# Editing an antibody Fv against a RelE/ParE family toxin

The starting design was an antibody Fv modelled against the helical face of a Bacteroidota type II toxin-antitoxin toxin of the RelE/ParE family. All structures and binding effects described here came from computation, not from experiment.

Target sequence: MRVNWSKAALSQLEKALDFISGQGFIDYAIEVEDGIVSRIENLPENYNIYPIDKYKNGNDGSFRAFEFNEYRVSYRIKKSEIKILRIRHTSRKPLNY

Starting design: VH: QVQLVQSGAEVKKPGSSVKVSCKASGGTFRKYEYSWVRQAPGQGLEWMGGIFLRLGVENYAQKFQGRVTITADESTSTAYMELSSLRSEDTAVYYCARWSPVRGEEDFWGQGTLVTVSS VL: DIQMTQSPSSLSASVGDRVTITCRASQSVSLRLNWYQQKPGKAPKLLIYAASRLASGVPSRFSGSGSGTDFTLTISSLQPEDFATYYCQQDRLLSWTFGQGTKVEIK

Predicted complex (target, then binder):
């Protein structure tokens, strides 16, 4: 099972890390990157450990999410891949999708 | 200390392929993007593509789509670039480079590999 | 692909001069704009990253500014070792594009 990043998720990770590092918090940006990415790297072997994503309309159980250091990561379990869908700061108003 | 050491110069015929290696020492190989950039004689820098093992992402410049394959072997800390269907205009120095936007204070470049395509 | 356009393509200057090189992106790259110096026969060397941040070991006479689509590299007082070719480069979404380069020559 492979991890596959949507362009939206890559852009959101990029924007999040740029925001943190732009404030001068380089070590924290590295911590956030490492924490999010290490959890994503584990998904192929442990994809069911995180809750079903309550913000996904019509969720058949394949859309899940986790939170790390004020970021929510949403992903979908597909037969041969884990697709990373979006990464959003938890202080923002939740959006259904 | 981080070093990127590339394979040696090659002379190739048109229509063949070349595979250049880039061995990284120092640091954690999978935590960085490894990009390939070429420079034809007297010309500017041209990005070909890159790989970021930790994210499982590889991207290619549109110009090289279908001719270039970029891979990496984490167990040997080595990135590879293979360019197929070589033409004389592919004569260039090929560089590998390590990059991290978050850690972007430093960059590291290989010494370059001259590939000459001639009949 | 995002296109990067540098100007000028070359310039002549004397030691002590203030030098300004510009770079324009075909679409916003936010702050993801880097500047490189290259001397003949050598690999490029990073000078500026994230539009304005000085890379390790780079002298403070180098500075970068801009955001979005328009960026500037400035050398406040040109030194003999600064005669080289300069490239801008964007790095959005794990993809790179270089500008065409600006050759800085001795007058």
């Amino acid at each position: 099972m492979r991890v596959n990043w949507s362009k939206a998720a890559l852009s959101q990770l990029e924007k999040a890390l740029d925001f943190i590092s732009g404030q001068g918090f380089i070590d924290y940006a590295i911590e956030v990157e490492d924490g999010i990415v290490s959890r994503i790297e584990n998904l192929p072997e442990n994809y069911n450990i995180y809750p079903i994503d309550k913000y996904k309309n019509g969720n058949d159980g394949s859309f899940r999410a986790f939170e790390f250091n004020e970021y929510r990561v949403s992903y979908r379990i597909k037969k041969s891949e884990i697709k990373i869908l979006r990464i959003r700061h938890t202080s923002r108003k939740p959006l259904n999708y | 200390q981080v070093q990127l050491v590339q394979s040696g110069a090659e002379v190739k015929k048109p229509g063949s392929s070349v595979k250049v290696s880039c061995k990284a020492s120092g640091g954690t190989f999978r935590k960085y993007e490894y990009s390939w950039v070429r420079q034809a004689p007297g010309q500017g820098l041209e990005w070909m593509g890159g790989i970021f093992l930790r994210l499982g992402v590889e991207n290619y410049a549109q110009k090289f789509q279908g001719r270039v394959t970029i891979t990496a072997d984490e167990s040997t800390s080595t990135a590879y670039m293979e360019l197929s269907s070589l033409r004389s205009e592919d004569t260039a120095v090929y560089y590998c480079a390590r990059w991290s936007p978050v850690r972007g204070e430093e960059d590291f470049w290989g010494q370059g590999t001259l590939v000459t395509v001639s009949s | 692909d995002i296109q990067m356009t540098q100007s000028p393509s070359s310039l002549s200057a004397s030691v002590g001069d203030r030098v300004t090189i510009t770079c324009r992106a075909s679409q916003s790259v936010s702050l993801r704009l880097n500047w490189y110096q290259q001397k003949p026969g050598k690999a490029p060397k990073l000078l500026i990253y994230a539009a304005s941040r000085l890379a390790s070991g780079v002298p403070s006479r180098f500075s970068g500014s801009g955001s979005g689509t328009d960026f500037t590299l400035t050398i406040s007082s040109l030194q003999p070792e600064d005669f080289a070719t300069y490239y801008c480069q964007q790095d959005r979404l794990l993809s790179w594009t270089f500008g065409q380069g600006t050759k800085v020559e001795i007058k």

Numbering is sequential along each chain. Binder residues are labelled heavy or light, and all others belong to the target.

The site mixed acidic and hydrophobic side chains. Heavy Arg30, heavy Arg54 and heavy Arg103 formed salt bridges along the helix carrying Glu33, Asp34 and Glu41, while light Arg32 and light Arg92 faced the helix carrying Glu14 and Asp18. Heavy Leu55, heavy Val102 and light Leu93 supplied nonpolar contacts. Each step was made from, and compared with, the best design so far, called the parent.

## Step 1: heavy Arg30→Thr

In CDR-H1, heavy Arg30 formed a salt bridge with Glu41. With threonine there, predicted affinity was much lower. The short side chain made no stable contact, and packing against Ile30 and Leu10 disappeared elsewhere. Losing the reach to Glu41 may have loosened the interface, although this did not show that the charge itself was needed.

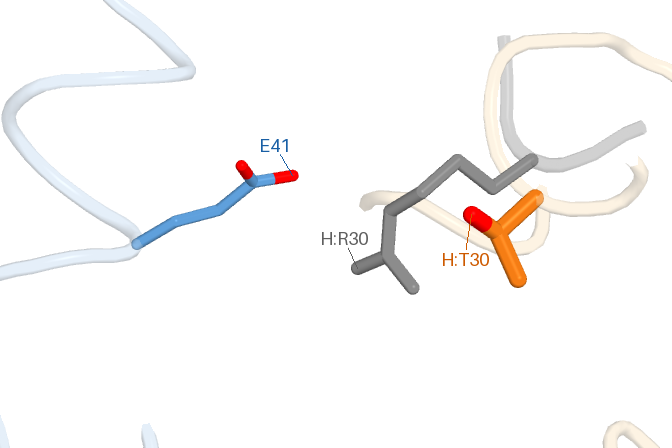
Heavy Arg30→Thr near target Glu41, with the old side chain in gray, the new one in orange and target residues in blue. Here and below, any dashes link polar atoms that lie close in one sampled model; the text goes by what most predictions agree on, which may be fewer bonds.

## Step 2: heavy Val102→Ile

Heavy Val102 in CDR-H3 rested against Leu17, Ala29 and Ile30. The predicted effect of isoleucine was neutral, so valine stayed. Isoleucine kept those contacts and also reached Glu33, suggesting that the patch had room for an extra carbon but little use for it.

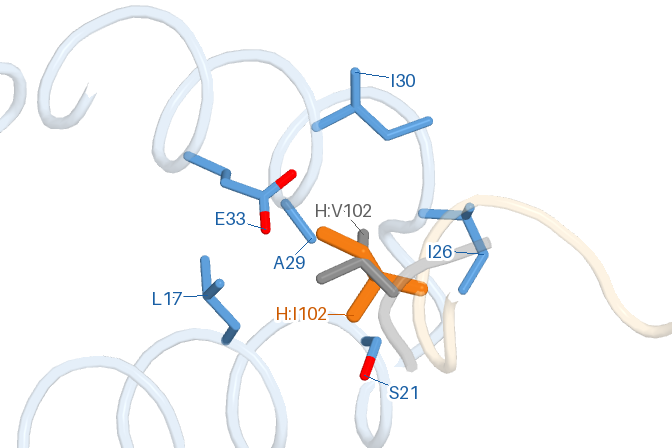
Heavy Val102→Ile with target Leu17, Ala29, Ile30 and Glu33.

## Step 3: light Arg32→Tyr / light Leu93→Asp

Light Arg32 in CDR-L1 paired with Glu14 and Asp18. Light Leu93 in CDR-L3 lay against Leu10 and Ser11, with its backbone hydrogen-bonded to Glu14. The variant underperformed badly in silico. It could not be placed reliably on the target, so there were no new contacts to interpret. Removing a positive charge and adding a negative one beside an acidic helix was plausibly unfavorable, but neither edit could be blamed alone.

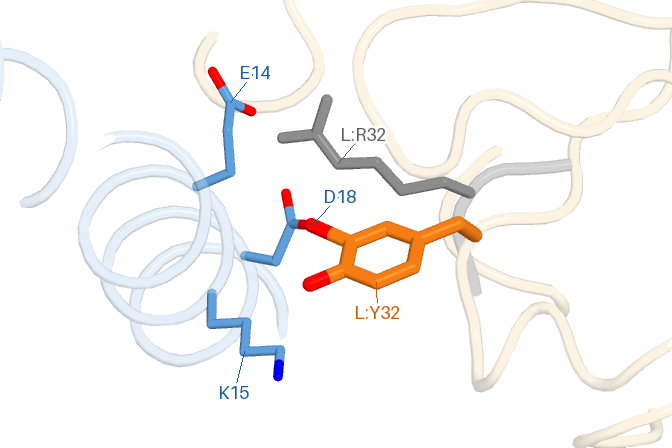
Light Arg32→Tyr with target Glu14, Lys15 and Asp18.

## Step 4: heavy Val102→Ser

This edit put a small polar residue where heavy Val102 met Leu17, Ala29 and Ile30. Predicted affinity was lower. Serine gave up that packing and hydrogen-bonded to Glu33, which probably did not repay the loss of nonpolar burial. That reading also fit the tolerance for isoleucine.

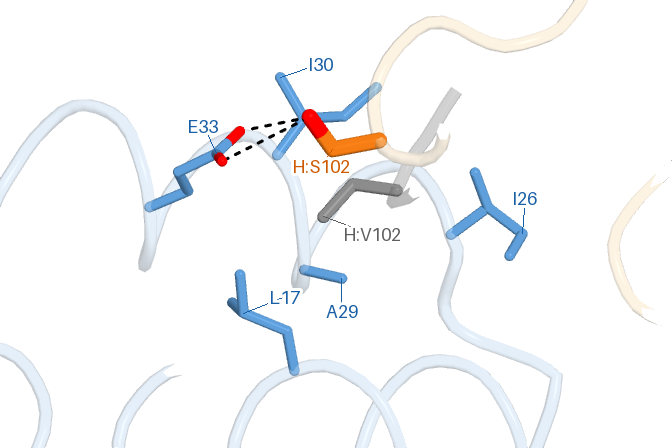
Heavy Val102→Ser with target Leu17, Ala29, Ile30 and Glu33.

## Step 5: heavy Pro101→Phe

Heavy Pro101 in CDR-H3 had no consistent contact with the target. The phenylalanine variant outperformed the parent in silico and replaced it. The ring lay against Leu13, Glu14, Leu17 and Glu33, spanning both helices, and CDR-L3 gained contacts with Lys7 and Ser11. Heavy Arg103 lost its hold on Ile30 and its salt bridges to Glu33 and Asp34. Covering the hydrophobic surface between the helices apparently outweighed those losses.

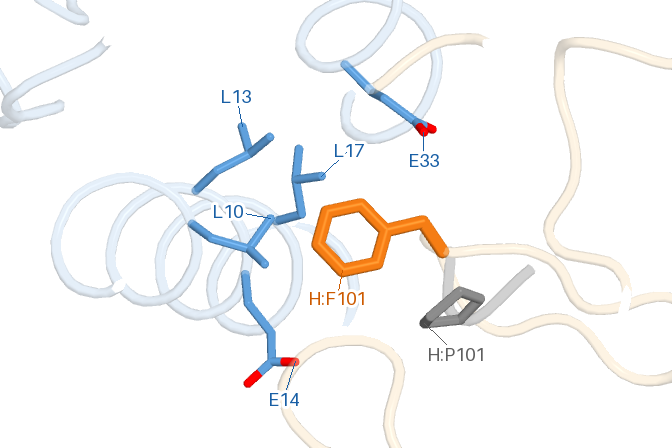
Heavy Pro101→Phe with target Leu13, Glu14, Leu17 and Glu33.

## Step 6: heavy Leu55→Tyr / light Arg32→Tyr

Heavy Leu55 in CDR-H2 touched Trp5 and Val37, and its backbone hydrogen-bonded to Trp5. Light Arg32 bridged Glu14 and Asp18. The predicted effect was strongly negative. Heavy Tyr55 reached Trp5, Leu10, Leu13 and Glu33, while light Tyr32 leaned on Asp18 and bonded to its backbone. The pose shifted, and CDR-H3 lost packing with Leu13, Leu17 and Ala29. Added bulk, the missing salt bridges or both could have been responsible.

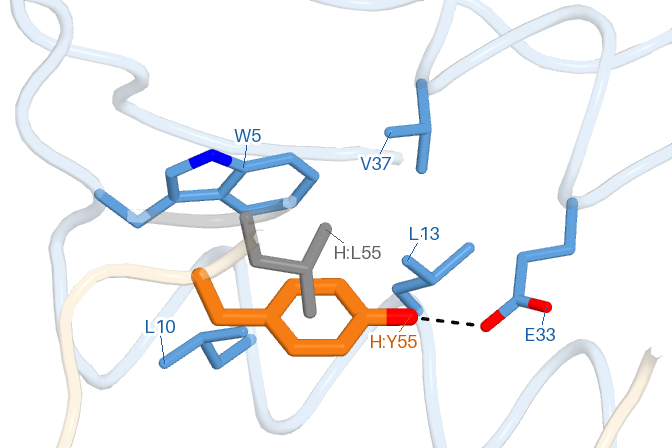
Heavy Leu55→Tyr with target Trp5, Leu10, Leu13, Glu33 and Val37.

## Step 7: heavy Arg30→Tyr / light Leu94→Ile

Heavy Arg30 paired with Glu41, and light Leu94 in CDR-L3 contacted Leu10. Predicted affinity was essentially unchanged, and neither edit was kept. Isoleucine preserved the Leu10 contact, while tyrosine only grazed Glu41. A large side chain may have substituted for arginine where threonine could not, though compensation by the light-chain edit remained possible.

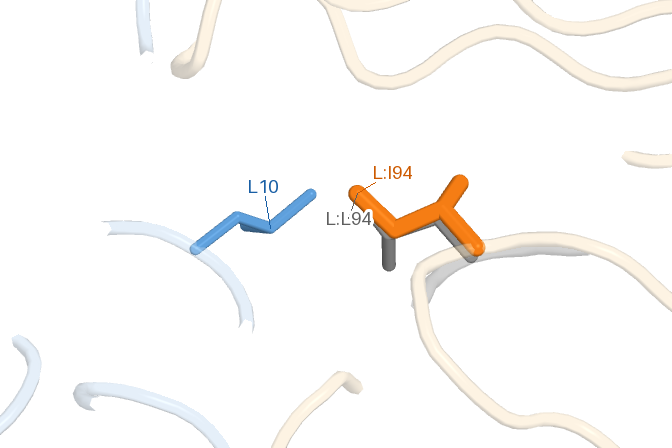
Light Leu94→Ile beside target Leu10.

## Step 8: heavy Arg54→Asp

Heavy Arg54 in CDR-H2 formed salt bridges with Asp34 and Glu41 and lay across Val37. Reversing its charge gave far lower predicted affinity. Aspartate found no lasting partner, and the binder moved. Heavy Leu55 lost its Trp5 hydrogen bond and Val37 contact, and heavy Phe101 left Leu13. Lost salt bridges and repulsion from the acidic helix were the likely causes.

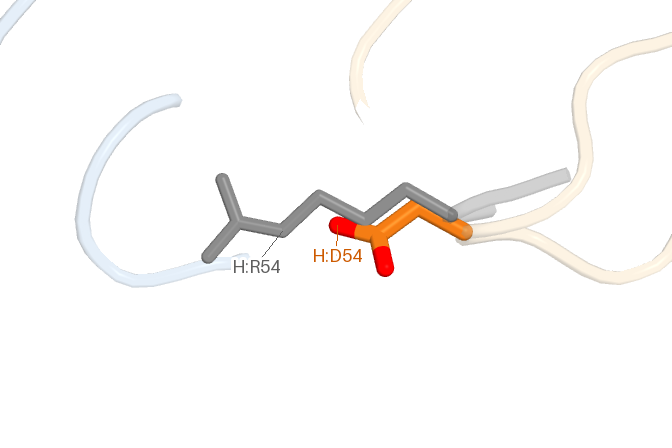
Heavy Arg54→Asp, with the old binder laid onto the new pose and no target residue close enough to draw.

## Step 9: heavy Arg54→Leu / light Leu93→Asp

Heavy Arg54 spanned Asp34, Val37 and Glu41, while light Leu93 touched Lys7, Leu10 and Ser11. Together the edits had a large negative predicted effect. Heavy Leu54 retained only Val37. Light Asp93 kept the backbone hydrogen bond to Glu14 but brought a like charge close to it, and light Arg92 lost its bonds to Ser11 and Glu14. Charge matching seemed to suffer on both helices, in unknown proportions.

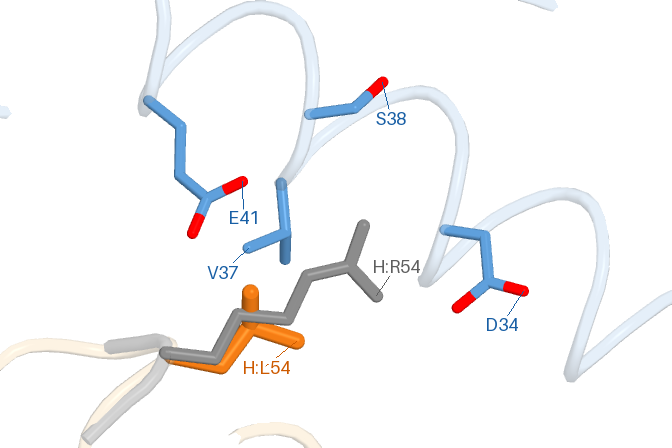
Heavy Arg54→Leu with target Asp34, Val37 and Glu41.

## Step 10: heavy Arg54→Lys / heavy Phe101→His

In the parent, heavy Arg54 linked Asp34 and Glu41, and heavy Phe101 covered Leu13, Glu14, Leu17 and Glu33. This pair underperformed by a wide margin in silico. Lysine still touched Val37 but paired with Glu33 and Asp34, leaving Glu41. Histidine contacted only Glu33. A more polar ring probably suited the leucines poorly, and lysine lacks arginine's broad hydrogen-bonding group, but their separate costs were unresolved.

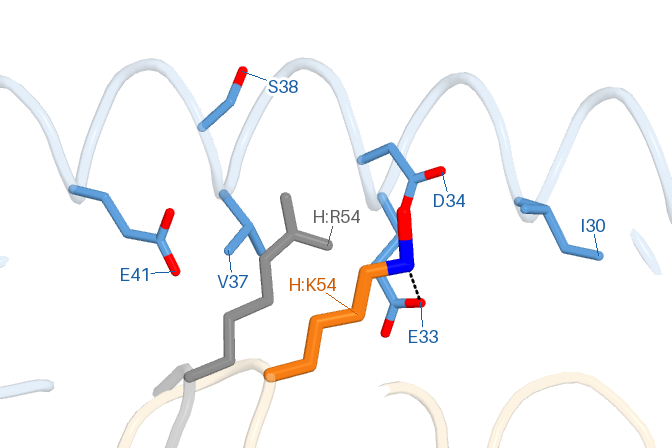
Heavy Arg54→Lys with target Glu33, Asp34, Val37 and Glu41.

## Step 11: heavy Arg54→Glu

Glutamate replaced the heavy-chain arginine between Asp34 and Glu41. Predicted affinity was much lower. The new side chain touched Val37 without forming salt bridges, and heavy Phe101 lost Leu13 and Glu14. Heavy Arg103 regained its bridges to Glu33 and Asp34, which apparently could not offset placing an acid among acids.

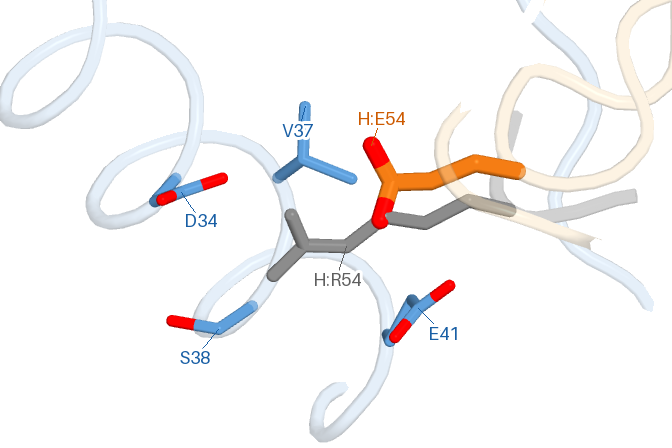
Heavy Arg54→Glu with target Asp34, Val37 and Glu41.

## Step 12: light Asp91→Ser

Light Asp91 in CDR-L3 made only glancing contact with Glu14. The predicted effect of serine was negative. It brushed Glu14 just as lightly, and heavy Phe101 lost its contact with Glu33. These contacts did not readily explain the result; the aspartate may have helped organize the binder's own loops.

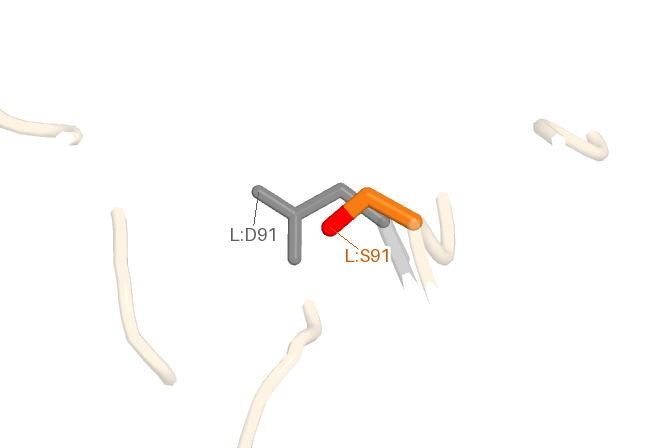
Light Asp91→Ser, with no target residue near enough to draw.

## Step 13: heavy Arg54→Tyr / light Asp91→Gly

Heavy Arg54 held Asp34 and Glu41 through salt bridges, whereas light Asp91 hardly reached Glu14. The variant underperformed in silico. Tyrosine lay along Glu33, Asp34, Val37 and Glu41 and hydrogen-bonded to Asp34, while glycine had no persistent contact. Heavy Phe101 traded Leu13, Glu14 and Leu17 for Ser21. Tyrosine's broad packing may explain why the loss was milder than with earlier replacements of heavy Arg54, although the second edit clouded that comparison.

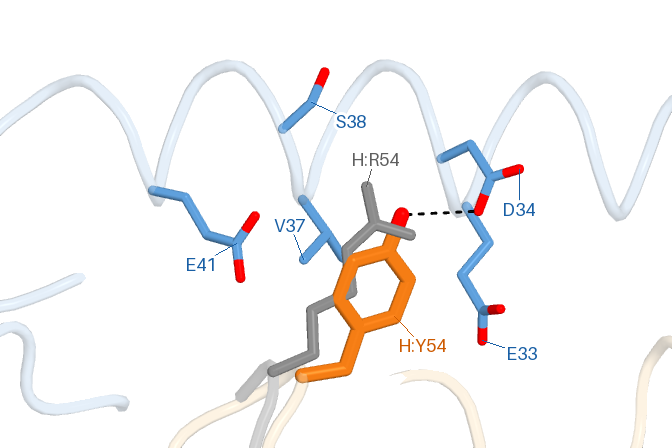
Heavy Arg54→Tyr with target Glu33, Asp34, Val37 and Glu41.

## Step 14: light Arg53→Gln

Light Arg53 in CDR-L2 hydrogen-bonded to the backbone of Gly22. Glutamine left predicted affinity about level, and the parent was retained. The new residue did not engage the target, suggesting that this peripheral bond contributed little.

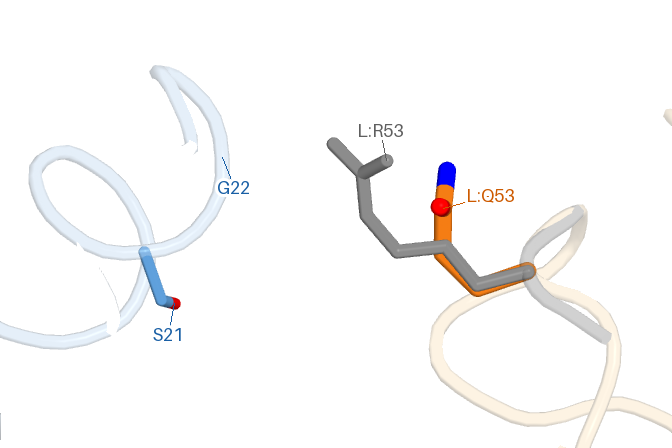
Light Arg53→Gln near target Ser21 and Gly22.

## Step 15: light Arg92→Ser / light Leu93→Val

In CDR-L3, light Arg92 hydrogen-bonded to Ser11 and formed a salt bridge with Glu14, while light Leu93 touched Lys7, Leu10 and Ser11. Predicted affinity was higher, and this variant became the parent. Serine hydrogen-bonded to Glu14, and valine kept both the Leu10 contact and the backbone bond to Glu14. Heavy Val57 now met Trp5 and Leu10, and light Arg32 gained packing against Asp18, although heavy Val102 left Glu33 and light Arg53 left Gly22. The smaller side chains may have let the Fv settle more closely, but neither edit was tested alone.

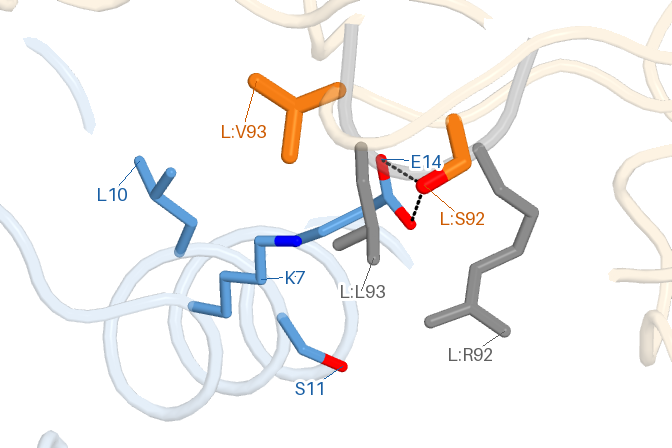
Light Arg92→Ser / light Leu93→Val with target Lys7, Leu10, Ser11 and Glu14.

## Step 16: heavy Arg54→Ala

In the new parent, heavy Arg54 still bridged Asp34 and Glu41 over Val37. Trimming it to alanine had a strongly negative predicted effect. Alanine scarcely reached Val37 and Glu41, and light Leu94 lost Lys7 and Leu10. Since no negative charge was added, the arginine's own contacts appeared to matter, beyond any repulsion caused by the acidic replacements.

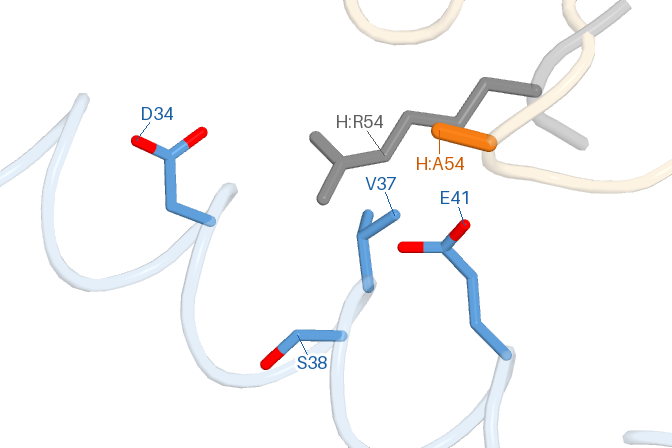
Heavy Arg54→Ala with target Asp34, Val37 and Glu41.

## The final design

The best design came from step 15 and carried heavy Pro101→Phe / light Arg92→Ser / light Leu93→Val. It far outperformed the starting design in silico, and its interface was modelled with confidence.

Final sequence: VH: QVQLVQSGAEVKKPGSSVKVSCKASGGTFRKYEYSWVRQAPGQGLEWMGGIFLRLGVENYAQKFQGRVTITADESTSTAYMELSSLRSEDTAVYYCARWSFVRGEEDFWGQGTLVTVSS VL: DIQMTQSPSSLSASVGDRVTITCRASQSVSLRLNWYQQKPGKAPKLLIYAASRLASGVPSRFSGSGSGTDFTLTISSLQPEDFATYYCQQDSVLSWTFGQGTKVEIK

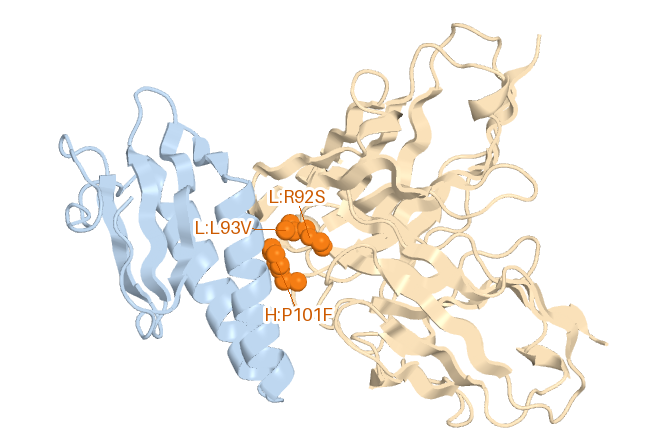
The whole final complex, with the target in pale blue, the binder in pale orange and side chains that differ from the start as orange spheres.

## What this target wants from a binder

The predictions favored arginines that span pairs of target acids. Heavy Arg54, between Asp34 and Glu41, was the clearest case, since every variant lacking it underperformed. Light Arg32 played a similar part at Glu14 and Asp18, though it was only changed alongside other edits. Heavy position 30 seemed to need a large side chain near Glu41, whereas light Arg53 and light Arg92 were replaceable.

They also favored nonpolar cover between the charges: phenylalanine at heavy 101 over Leu13 and Leu17, and valine or isoleucine at heavy 102 against Leu17, Ala29 and Ile30. Heavy Leu55, heavy Val57 and light Leu94 covered the region around Trp5 and Leu10, and the compact pair of light Ser92 and light Val93 was preferred beside Glu14.

The predictions argued against acidic or very short residues at heavy 54, polar replacements on the hydrophobic patch, and removal of light Asp91. Combinations placing aspartate at light 93, or tyrosine at heavy 55 or light 32, were also disfavored.